The site on this ABM domain-containing protein from Bacillaceae posed a problem of mixed chemistry. Its helices and strands presented leucine, valine and isoleucine side chains among glutamates, arginines and polar amides. A binder had to cover the hydrophobic surface without stripping water from charged and polar groups and leaving them unpartnered.

Target sequence: MIRVVAKGRLKPGVRVEDYVILAKELVAETRKEKGCLSYALHEEINDPAILTMIEEWVNEEALEQHNQSVHVLKIVPELRKLRESIEVNIYREVN

Starting nanobody: ELQLVESGGGLVQAGGSLTVSCAASGFPIHGFYLGWSRQAPGKERELVAAITIFGRTNYADTVKGRFTISRDNAKNTLYLQMNSLKPEDTAMYYCAANEVIGPIMRLSDYAYWGQGTQVTVSG

The two are predicted to dock like this:
């Protein structure tokens, strides 16, 4: 099981709803993937410019397949235009 | 702002070795797919090596067994170790990054590029 936290900061002047529309389409398509256990957009409670995708995947292969999917290749470039930065951290549970 | 800066190029004799580096700023590289491309004079840019977010590597057939891509996440730096260099390896070398990737060895999959570092291999 792999957990991903993709923390994005919007460019100054970008409307949050423009980002959310695109991100929700990505969420809807991603949740159809077999290896997707969870995929949901989150907002930072104290900073409305920070929008974070929190994801859970069955394994590394599932995440790699997701990153090659039609919906990722179509939508992520449009999200990138709206962000000034992104930080992606990838985790396994420590047992 | 996301930036990639290459260094370490230079003149090397055929059969020699050289390592080029790519320092990233504005993002941690461990969450990105990374690659090296090159462009020889009068030729199109070609991707020569790539590394996935999980550390899997791929190489162009022309460099397999001679080149090694690696990264140091603590230094936020990507490397290309080039051994057994040939005059045909003479090119401007560019590092590249993307947070997502299609086929790993395709140039159009990389969104961010450095300015390049020149490697010249004399025969």
């Amino acid at each position: 099981m792999i957990r991903v936290v993709a923390k994005g900061r919007l460019k100054p002047g970008v409307r949050v709803e423009d980002y959310v529309i695109l991100a929700k389409e990505l969420v809807a398509e991603t949740r159809k993937e077999k290896g997707c256990l969870s995929y949901a957009l989150h907002e930072e409670i104290n900073d409305p410019a920070i929008l974070t995708m929190i994801e859970e995947w069955v394994n590394e292969e599932a995440l790699e397949q997701h990153n090659q999917s039609v919906h990722v290749l179509k939508i992520v470039p449009e999200l990138r235009k709206l962000r000034e930065s992104i930080e992606v951290n990838i985790y396994r549970e420590v047992n | 702002e996301l930036q990639l800066v290459e260094s370490g190029g230079g003149l090397v004799q055929a059969g020699g070795s050289l390592t080029v580096s790519c320092a990233a700023s504005g993002f941690p590289i461990h969450g990105f797919y990374l690659g090296w491309s090159r462009q020889a004079p009068g030729k199109e840019r070609e991707l020569v090596a790539a590394i996935t977010i999980f550390g899997r590597t791929n190489y162009a057939d022309t460099v397999k067994g001679r080149f090694t891509i690696s990264r140091d996440n603590a230094k936020n730096t990507l490397y290309l170790q080039m051994n057994s260099l040939k005059p045909e390896d003479t090119a401007m070398y560019y590092c590249a990054a993307n947070e997502v990737i299609g086929p790993i060895m395709r140039l159009s999959d990389y969104a961010y590029w450095g300015q390049g570092t020149q490697v010249t291999v004399s025969g």

The structures and effects on binding described here were all computed, so they are plausible estimates rather than measurements. Residues are numbered sequentially along each chain, without an antibody scheme.

In the starting model, the nanobody's CDR1 lay against the target strand around Glu87 and Asn89, CDR2 met the helix bearing Glu60, Leu63 and Glu64, and CDR3 reached from target Asn67 to Arg80 and Arg83. Each round made changes to the best nanobody so far, called the reference, and was judged against it.

## Round 1: Positions 32 and 102

Phe32Val/Gly102Leu, compared with the starting reference, was predicted to reduce affinity for the target. Binder Phe32 had only grazed target Ile86, and Gly102 had brushed target Gln68 and Leu73. The variant could not be placed reliably. A leucine may have crowded the helix where glycine fitted, but the lost aromatic ring could also have mattered.

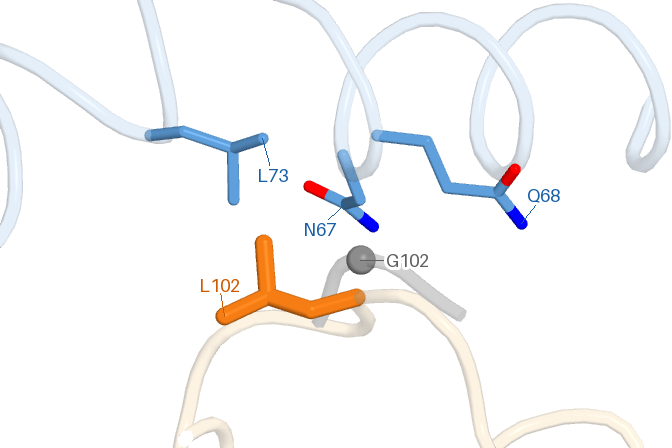
Gly102Leu, with the old side chain in gray, the new one in orange, and target Asn67, Gln68 and Leu73 in blue. Throughout, dashed lines are the polar contacts of just the one model drawn; the text goes by what most predictions agree on, which may be fewer bonds.

## Round 2: Positions 33 and 101

Taken as a pair, Tyr33Glu/Ile101Phe appeared to disfavor binding in the model. Both binder residues had engaged target Asn67, Tyr33 by packing and Ile101 through a hydrogen bond between backbones. No dependable pose emerged afterward. A carboxylate near an acidic helix and a bulkier CDR3 side chain were both plausible liabilities.

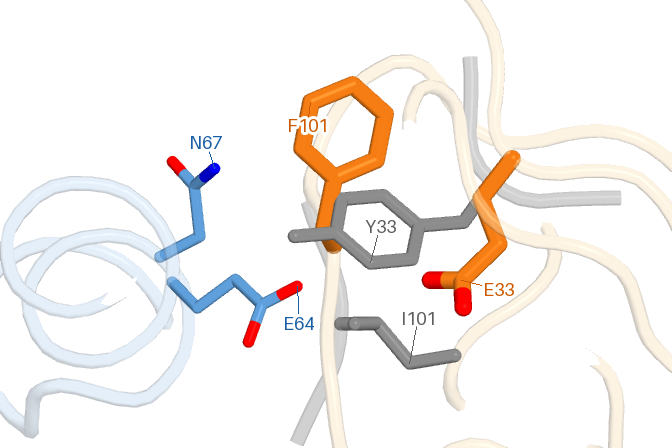
Tyr33Glu and Ile101Phe with target Glu64 and Asn67.

## Round 3: Positions 98 and 111

Against the target, Asn98Tyr/Ala111Lys made for a worse predicted binder. Target Arg80 had hydrogen-bonded to binder Asn98 and rested against binder Ala111. The new arrangement was uncertain, though a large ring and a positive charge could each have been awkward beside that arginine.

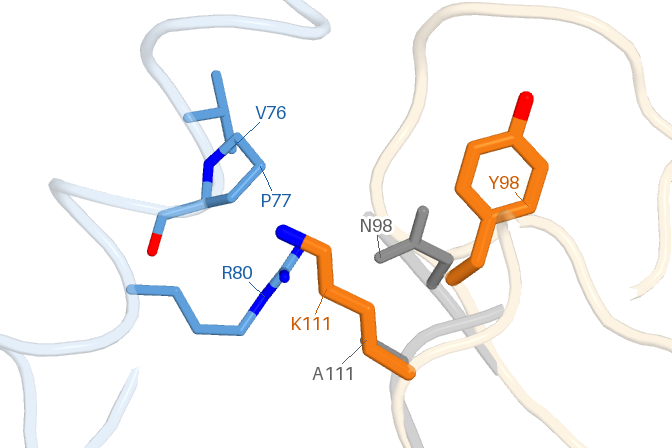
Asn98Tyr/Ala111Lys laid onto the earlier design's pose, with target Val76, Pro77 and Arg80.

## Round 4: Positions 31 and 54

Gly31Val/Phe54Tyr was, by prediction, likely a major setback. Binder Phe54 had lain against target Glu60, Leu63 and Glu64, while Gly31 just reached target Val88. The variant found no convincing position. Burying a hydroxyl might have been costly, as might branching at a former glycine, and the pair did not separate these possibilities.

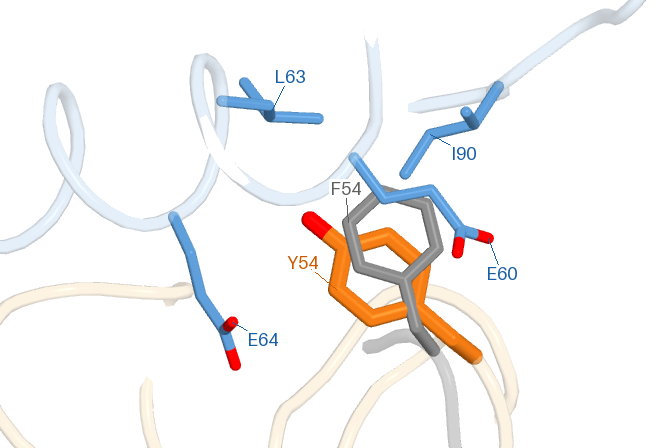
Phe54Tyr among target Glu60, Leu63, Glu64 and Ile90.

## Round 5: Positions 101 and 103

The Ile101Val/Pro103Asn variant was predicted to bind more tightly than the reference, still the starting design, and replaced it. Binder residue 101 gave up its backbone hydrogen bond to target Asn67 and now only skimmed the helix, while neighboring Val100 gained packing against that asparagine. Position 103 made no persistent contact before or after. The contacts alone hardly explained the gain, although the loop may have settled more comfortably.

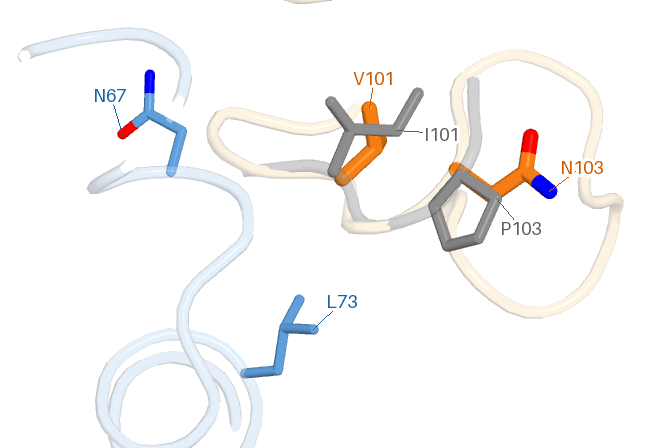
Ile101Val and Pro103Asn with target Asn67 and Leu73.

## Round 6: Positions 28 and 56

Under Pro28His/Arg56Tyr, modelled binding was impaired. Binder Pro28 had rested on target Glu87, and Arg56 had formed salt bridges with target Glu60 and Glu64. The new contacts could not be assigned, but tyrosine cannot supply that positive charge. This offered a reasonable explanation without excluding a cost from losing the proline.

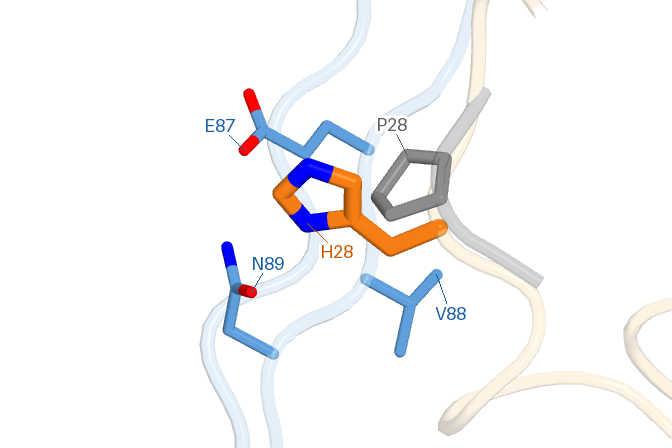
Pro28His beside target Glu87, Val88 and Asn89.

## Round 7: Positions 52 and 101

Thr52Ser/Val101Ala, compared with the reference, was predicted to enhance affinity, and both changes were carried forward. Binder Thr52 had scarcely met target Glu64, whereas serine hydrogen-bonded to it, perhaps because the hydroxyl turned more freely without the methyl group. Binder Ala101 kept the same glancing contacts as valine with target Asn67, Gln68 and Leu73, suggesting that the extra bulk had contributed little.

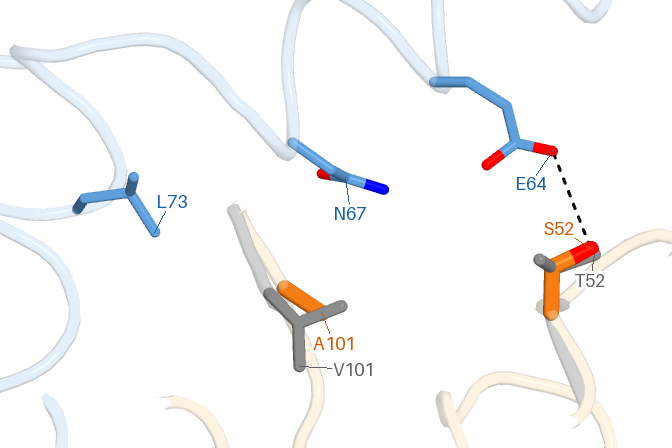
Thr52Ser and Val101Ala with target Glu64, Asn67 and Leu73.

## Round 8: Positions 54 and 102

Taken together, Phe54Tyr/Gly102Asn appeared to disfavor binding strongly in the prediction. Binder Phe54 had been nestled among target Glu60, Leu63, Glu64 and Ile90, with Gly102 lightly touching the target around Asn67. No trustworthy complex resulted. Tyrosine at 54 had again fared badly, but again alongside the loss of a glycine, so its own effect stayed unresolved.

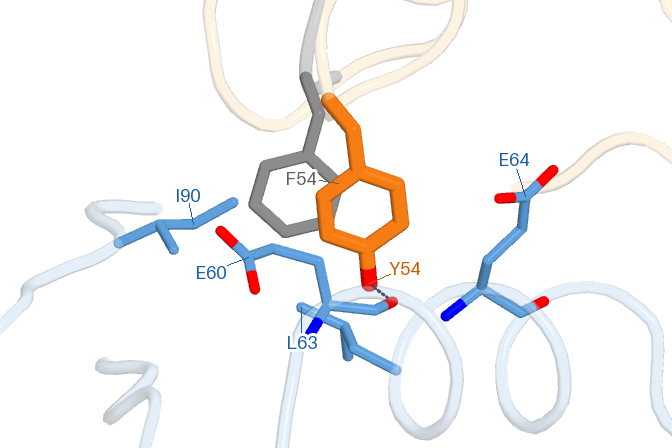
Phe54Tyr with target Glu60, Leu63, Glu64 and Ile90.

## Round 9: Position 100

Val100Pro made for a better predicted binder and became the reference. Valine had packed against target Asn67, Val72 and Val76, whereas proline lay against Val88 on the strand. Binder Gly102 gained a main-chain hydrogen bond with the backbone of target Asn67, although Ser52 lost its bond to target Glu64 and Ile53 its packing against target Leu63. Proline restricts the backbone, and it probably favored a loop shape worth those losses.

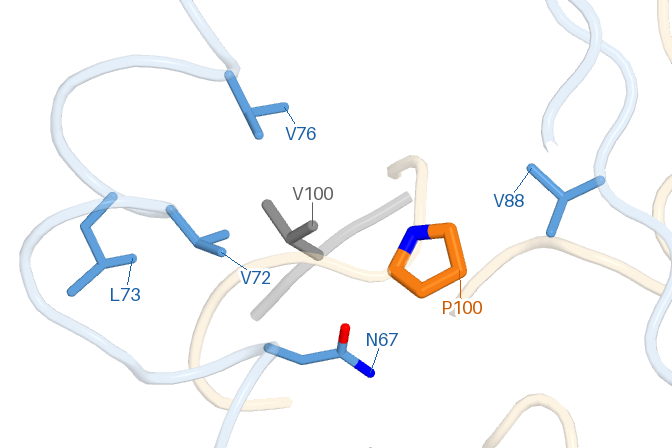
Val100Pro with target Asn67, Val72, Leu73, Val76 and Val88.

## Round 10: Positions 101 and 111

Ala101Val/Ala111Tyr was likely a setback, according to the model. Valine extended the packing of binder residue 101 from target Val76 to Val72 and Leu73, and tyrosine kept alanine's contact with target Arg80. Binder Pro100 gained a backbone hydrogen bond to target Asn67 but left Val88, while binder Glu99 and Tyr112 lost their packing against target Val76 and Arg80, respectively. The added local contact seemed to displace the rest of CDR3.

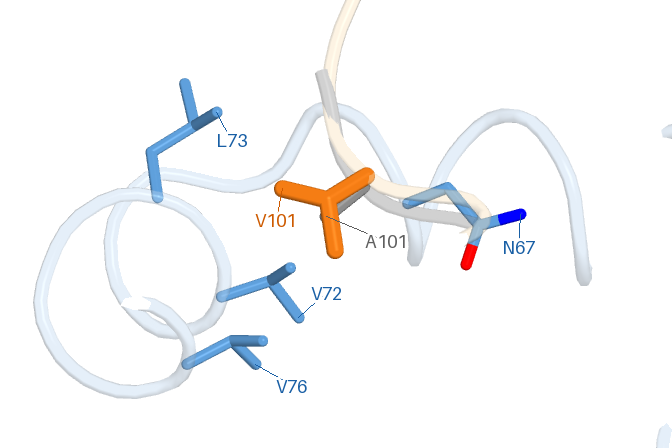
Ala101Val against target Asn67, Val72, Leu73 and Val76.

## Round 11: Positions 27 and 101

The complex with the Phe27Leu/Ala101Gln variant was computed to be far weaker than the reference complex. Binder residue 27 remained marginal near target Ile86, and glutamine still met target Val76. However, binder Glu99 lost its packing against that valine, and binder Ala111 and Tyr112 lost theirs against target Arg80. A larger residue at 101 may again have shifted the loop, though the CDR1 change could have contributed.

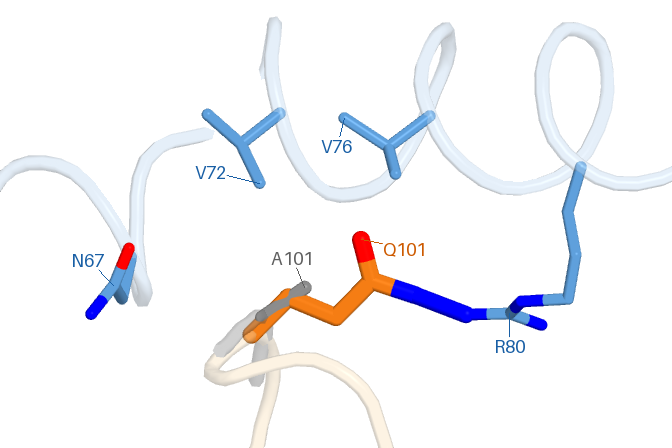
Ala101Gln with target Asn67, Val72, Val76 and Arg80.

## Round 12: Positions 104 and 111

Under Ile104Gly/Ala111Tyr, predicted binding improved, and this variant became the reference. Binder residue 104 had no lasting target contact in either form, and Tyr111 lay against target Arg80 as alanine had. Binder Asn103 now packed against and hydrogen-bonded to target Gln68, Ile53 regained target Leu63, and Phe54 lost target Ile90. Glycine may have let its neighbor turn toward the helix. Because Tyr111 had also appeared in a losing pair, its own value remained uncertain.

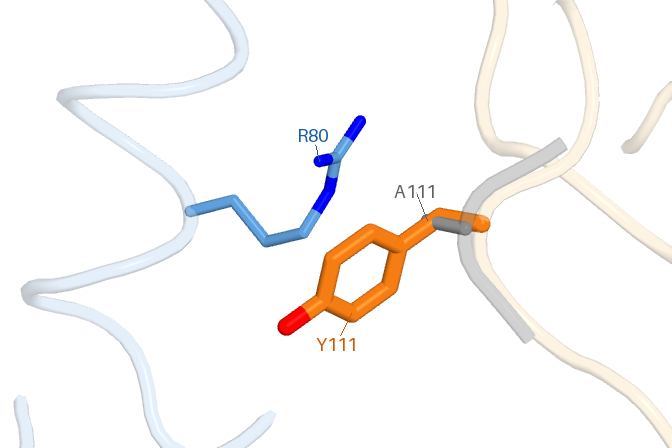
Ala111Tyr beside target Arg80.

## Round 13: Positions 100 and 101

Pro100Val/Ala101Ile, which restored the starting residues, was predicted to reduce affinity sharply relative to the reference. Binder residue 100 moved from target Val88 back to Val72 and Val76, while Ile101 made only slight contact. Binder Gly102 traded its backbone bond with target Asn67 for one to Gln68, and binder Asn103 lost its hold on that glutamine. This fitted the idea that proline and a small neighbor set the loop's alignment.

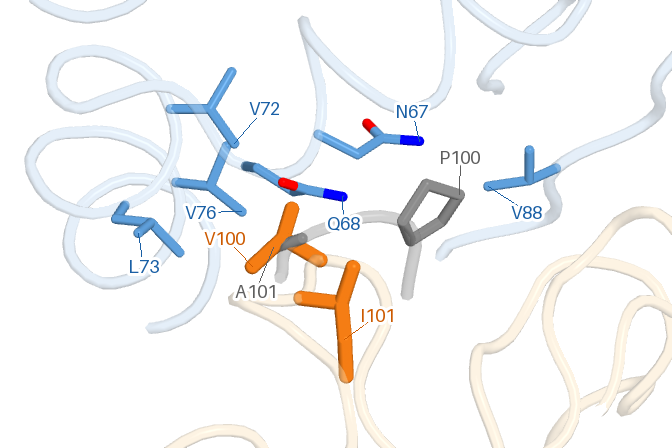
Pro100Val/Ala101Ile with target Asn67, Gln68, Val72, Val76 and Val88.

## Round 14: Position 98

Taken on its own, Asn98Tyr appeared to disfavor modelled binding severely. By now binder Asn98 only brushed target Arg80, so lost contact was a poor explanation, and the variant gave no reliable pose to inspect. The ring may have been too large for the base of CDR3.

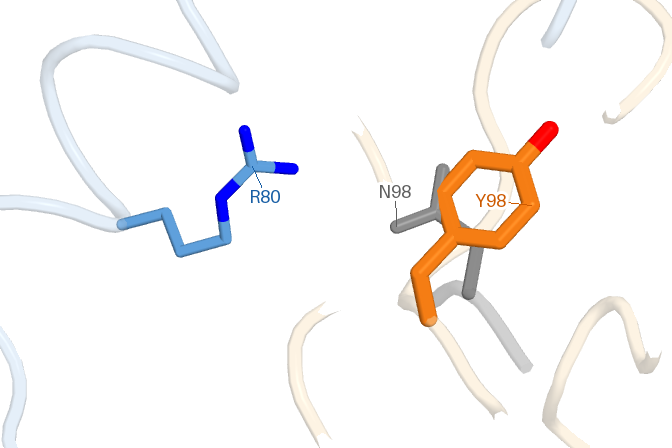
Asn98Tyr near target Arg80.

## Round 15: Positions 33 and 100

Tyr33Ala/Pro100Asn made for a much worse binder in the prediction. Binder Tyr33 had both packed against and hydrogen-bonded to target Asn67, whereas alanine held no steady contact. Binder Asn100 lay against target Asn67 instead of Val88, and the Gly102 backbone bond disappeared. Binder Ile53 and Phe54 also lost packing against target Leu63 and Glu64, respectively, suggesting that the disturbance spread to CDR2.

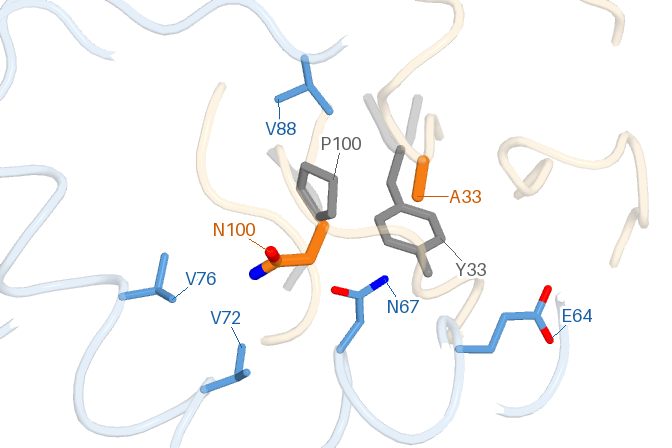
Tyr33Ala/Pro100Asn with target Glu64, Asn67, Val72, Val76 and Val88.

## Round 16: Positions 99 and 100

Glu99Tyr/Pro100Leu was expected to be a large setback. Binder Glu99 had formed salt bridges with target Arg80 and Arg83; tyrosine instead hydrogen-bonded to Arg83 and lay on target Ile86 and Val88. Leucine took residue 100 over to target Asn67, Val72 and Val76. Binder Tyr33 gained packing against target Glu64, and Ala101 a backbone bond to target Asn67, but the Gly102 and CDR2 losses of the previous round recurred. The new contacts apparently could not replace charge pairing and loop restraint.

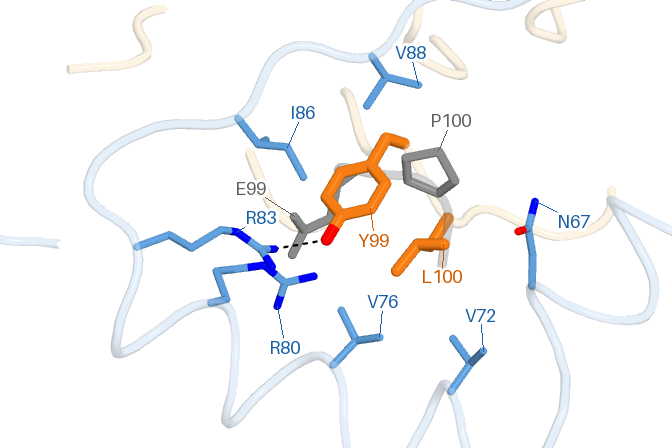
Glu99Tyr/Pro100Leu with target Asn67, Val76, Arg80, Arg83, Ile86 and Val88.

## Round 17: Position 102

The Gly102Thr variant was predicted to bind far less tightly than the reference. The glycine had bonded backbone to backbone with target Asn67, and with threonine the nanobody could not be positioned with confidence. This isolated change agreed with the earlier pairs containing leucine and asparagine here. The position probably needed either the close approach or the backbone angles that glycine allows.

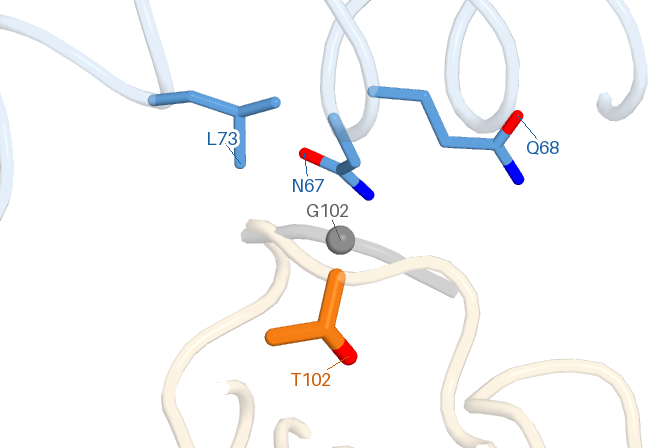
Gly102Thr beside target Asn67, Gln68 and Leu73.

## Round 18: Positions 98 and 99

Under Asn98Tyr/Glu99Val, computed binding was greatly impaired, and the pose was uncertain. Valine removed the binder carboxylate that had paired with target Arg80 and Arg83. Since Asn98Tyr had been very damaging alone, however, the round said little about position 99 itself.

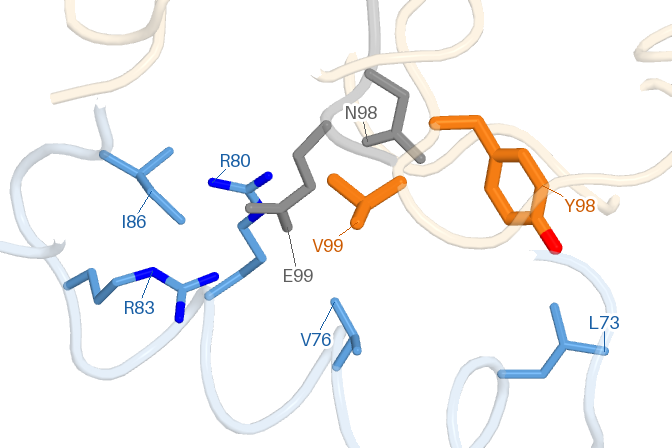
Asn98Tyr/Glu99Val with target Leu73, Val76, Arg80, Arg83 and Ile86.

## Round 19: Positions 56 and 99

Arg56Phe/Glu99Leu, compared with the reference, was predicted to reduce affinity greatly. It removed the binder charges facing target Glu60 and Glu64 on one side and target Arg80 and Arg83 on the other. No credible pose remained. Hydrophobic replacements presumably left those target charges unpartnered, though the cost could not be divided between the changes.

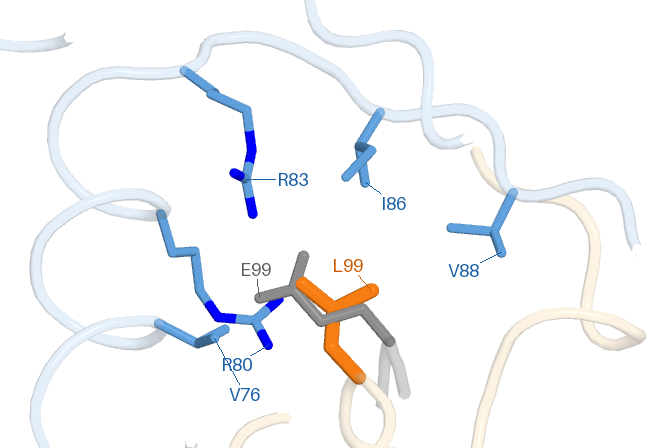
Glu99Leu with target Val76, Arg80, Arg83, Ile86 and Val88.

## What the predictions favored

The best design was the reference from round 12, predicted to bind far better than the start. It carried Thr52Ser/Val100Pro/Ile101Ala/Pro103Asn/Ile104Gly/Ala111Tyr.

Final nanobody: ELQLVESGGGLVQAGGSLTVSCAASGFPIHGFYLGWSRQAPGKERELVAAISIFGRTNYADTVKGRFTISRDNAKNTLYLQMNSLKPEDTAMYYCAANEPAGNGMRLSDYYYWGQGTQVTVSG

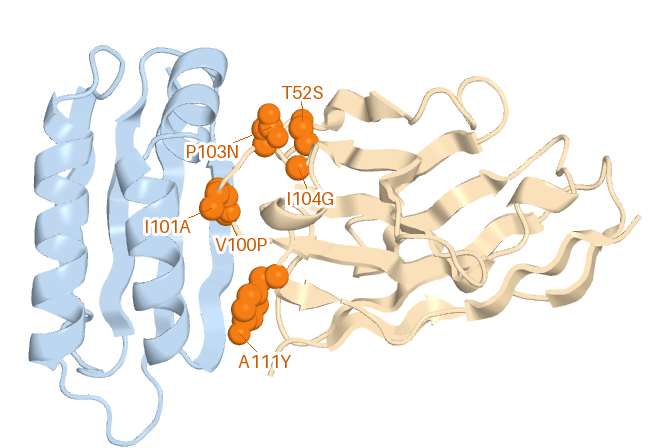
The whole final complex, with the target in pale blue, the binder in pale orange, and side chains that differ from the start as orange spheres.

The predictions favored complementary charges at both ends of the site, with binder Arg56 against target Glu60 and Glu64, and binder Glu99 against target Arg80 and Arg83. Hydrophobic Ile53 and Phe54 of the binder covered the patch around target Leu63, while Tyr33 offered packing and a hydrogen bond to target Asn67. Binder Pro28, His30 and Phe32 lined the target strand, and Tyr111 and Tyr112 lay against target Arg80. These assignments rested on modelled contacts and, where tested, paired changes.

The clearest preferences, supported by single changes, lay in CDR3: asparagine over tyrosine at 98, proline at 100 against target Val88, and glycine at 102 against the backbone of target Asn67. Paired changes also pointed to a small residue at 101 and, more tentatively, to an asparagine at 103 reaching target Gln68 with a glycine beside it. The predictions argued against adding bulk at binder positions 98, 101 or 102, giving up the proline, or neutralizing either charged anchor, and they gave no support to replacing Tyr33 or adding a hydroxyl to Phe54.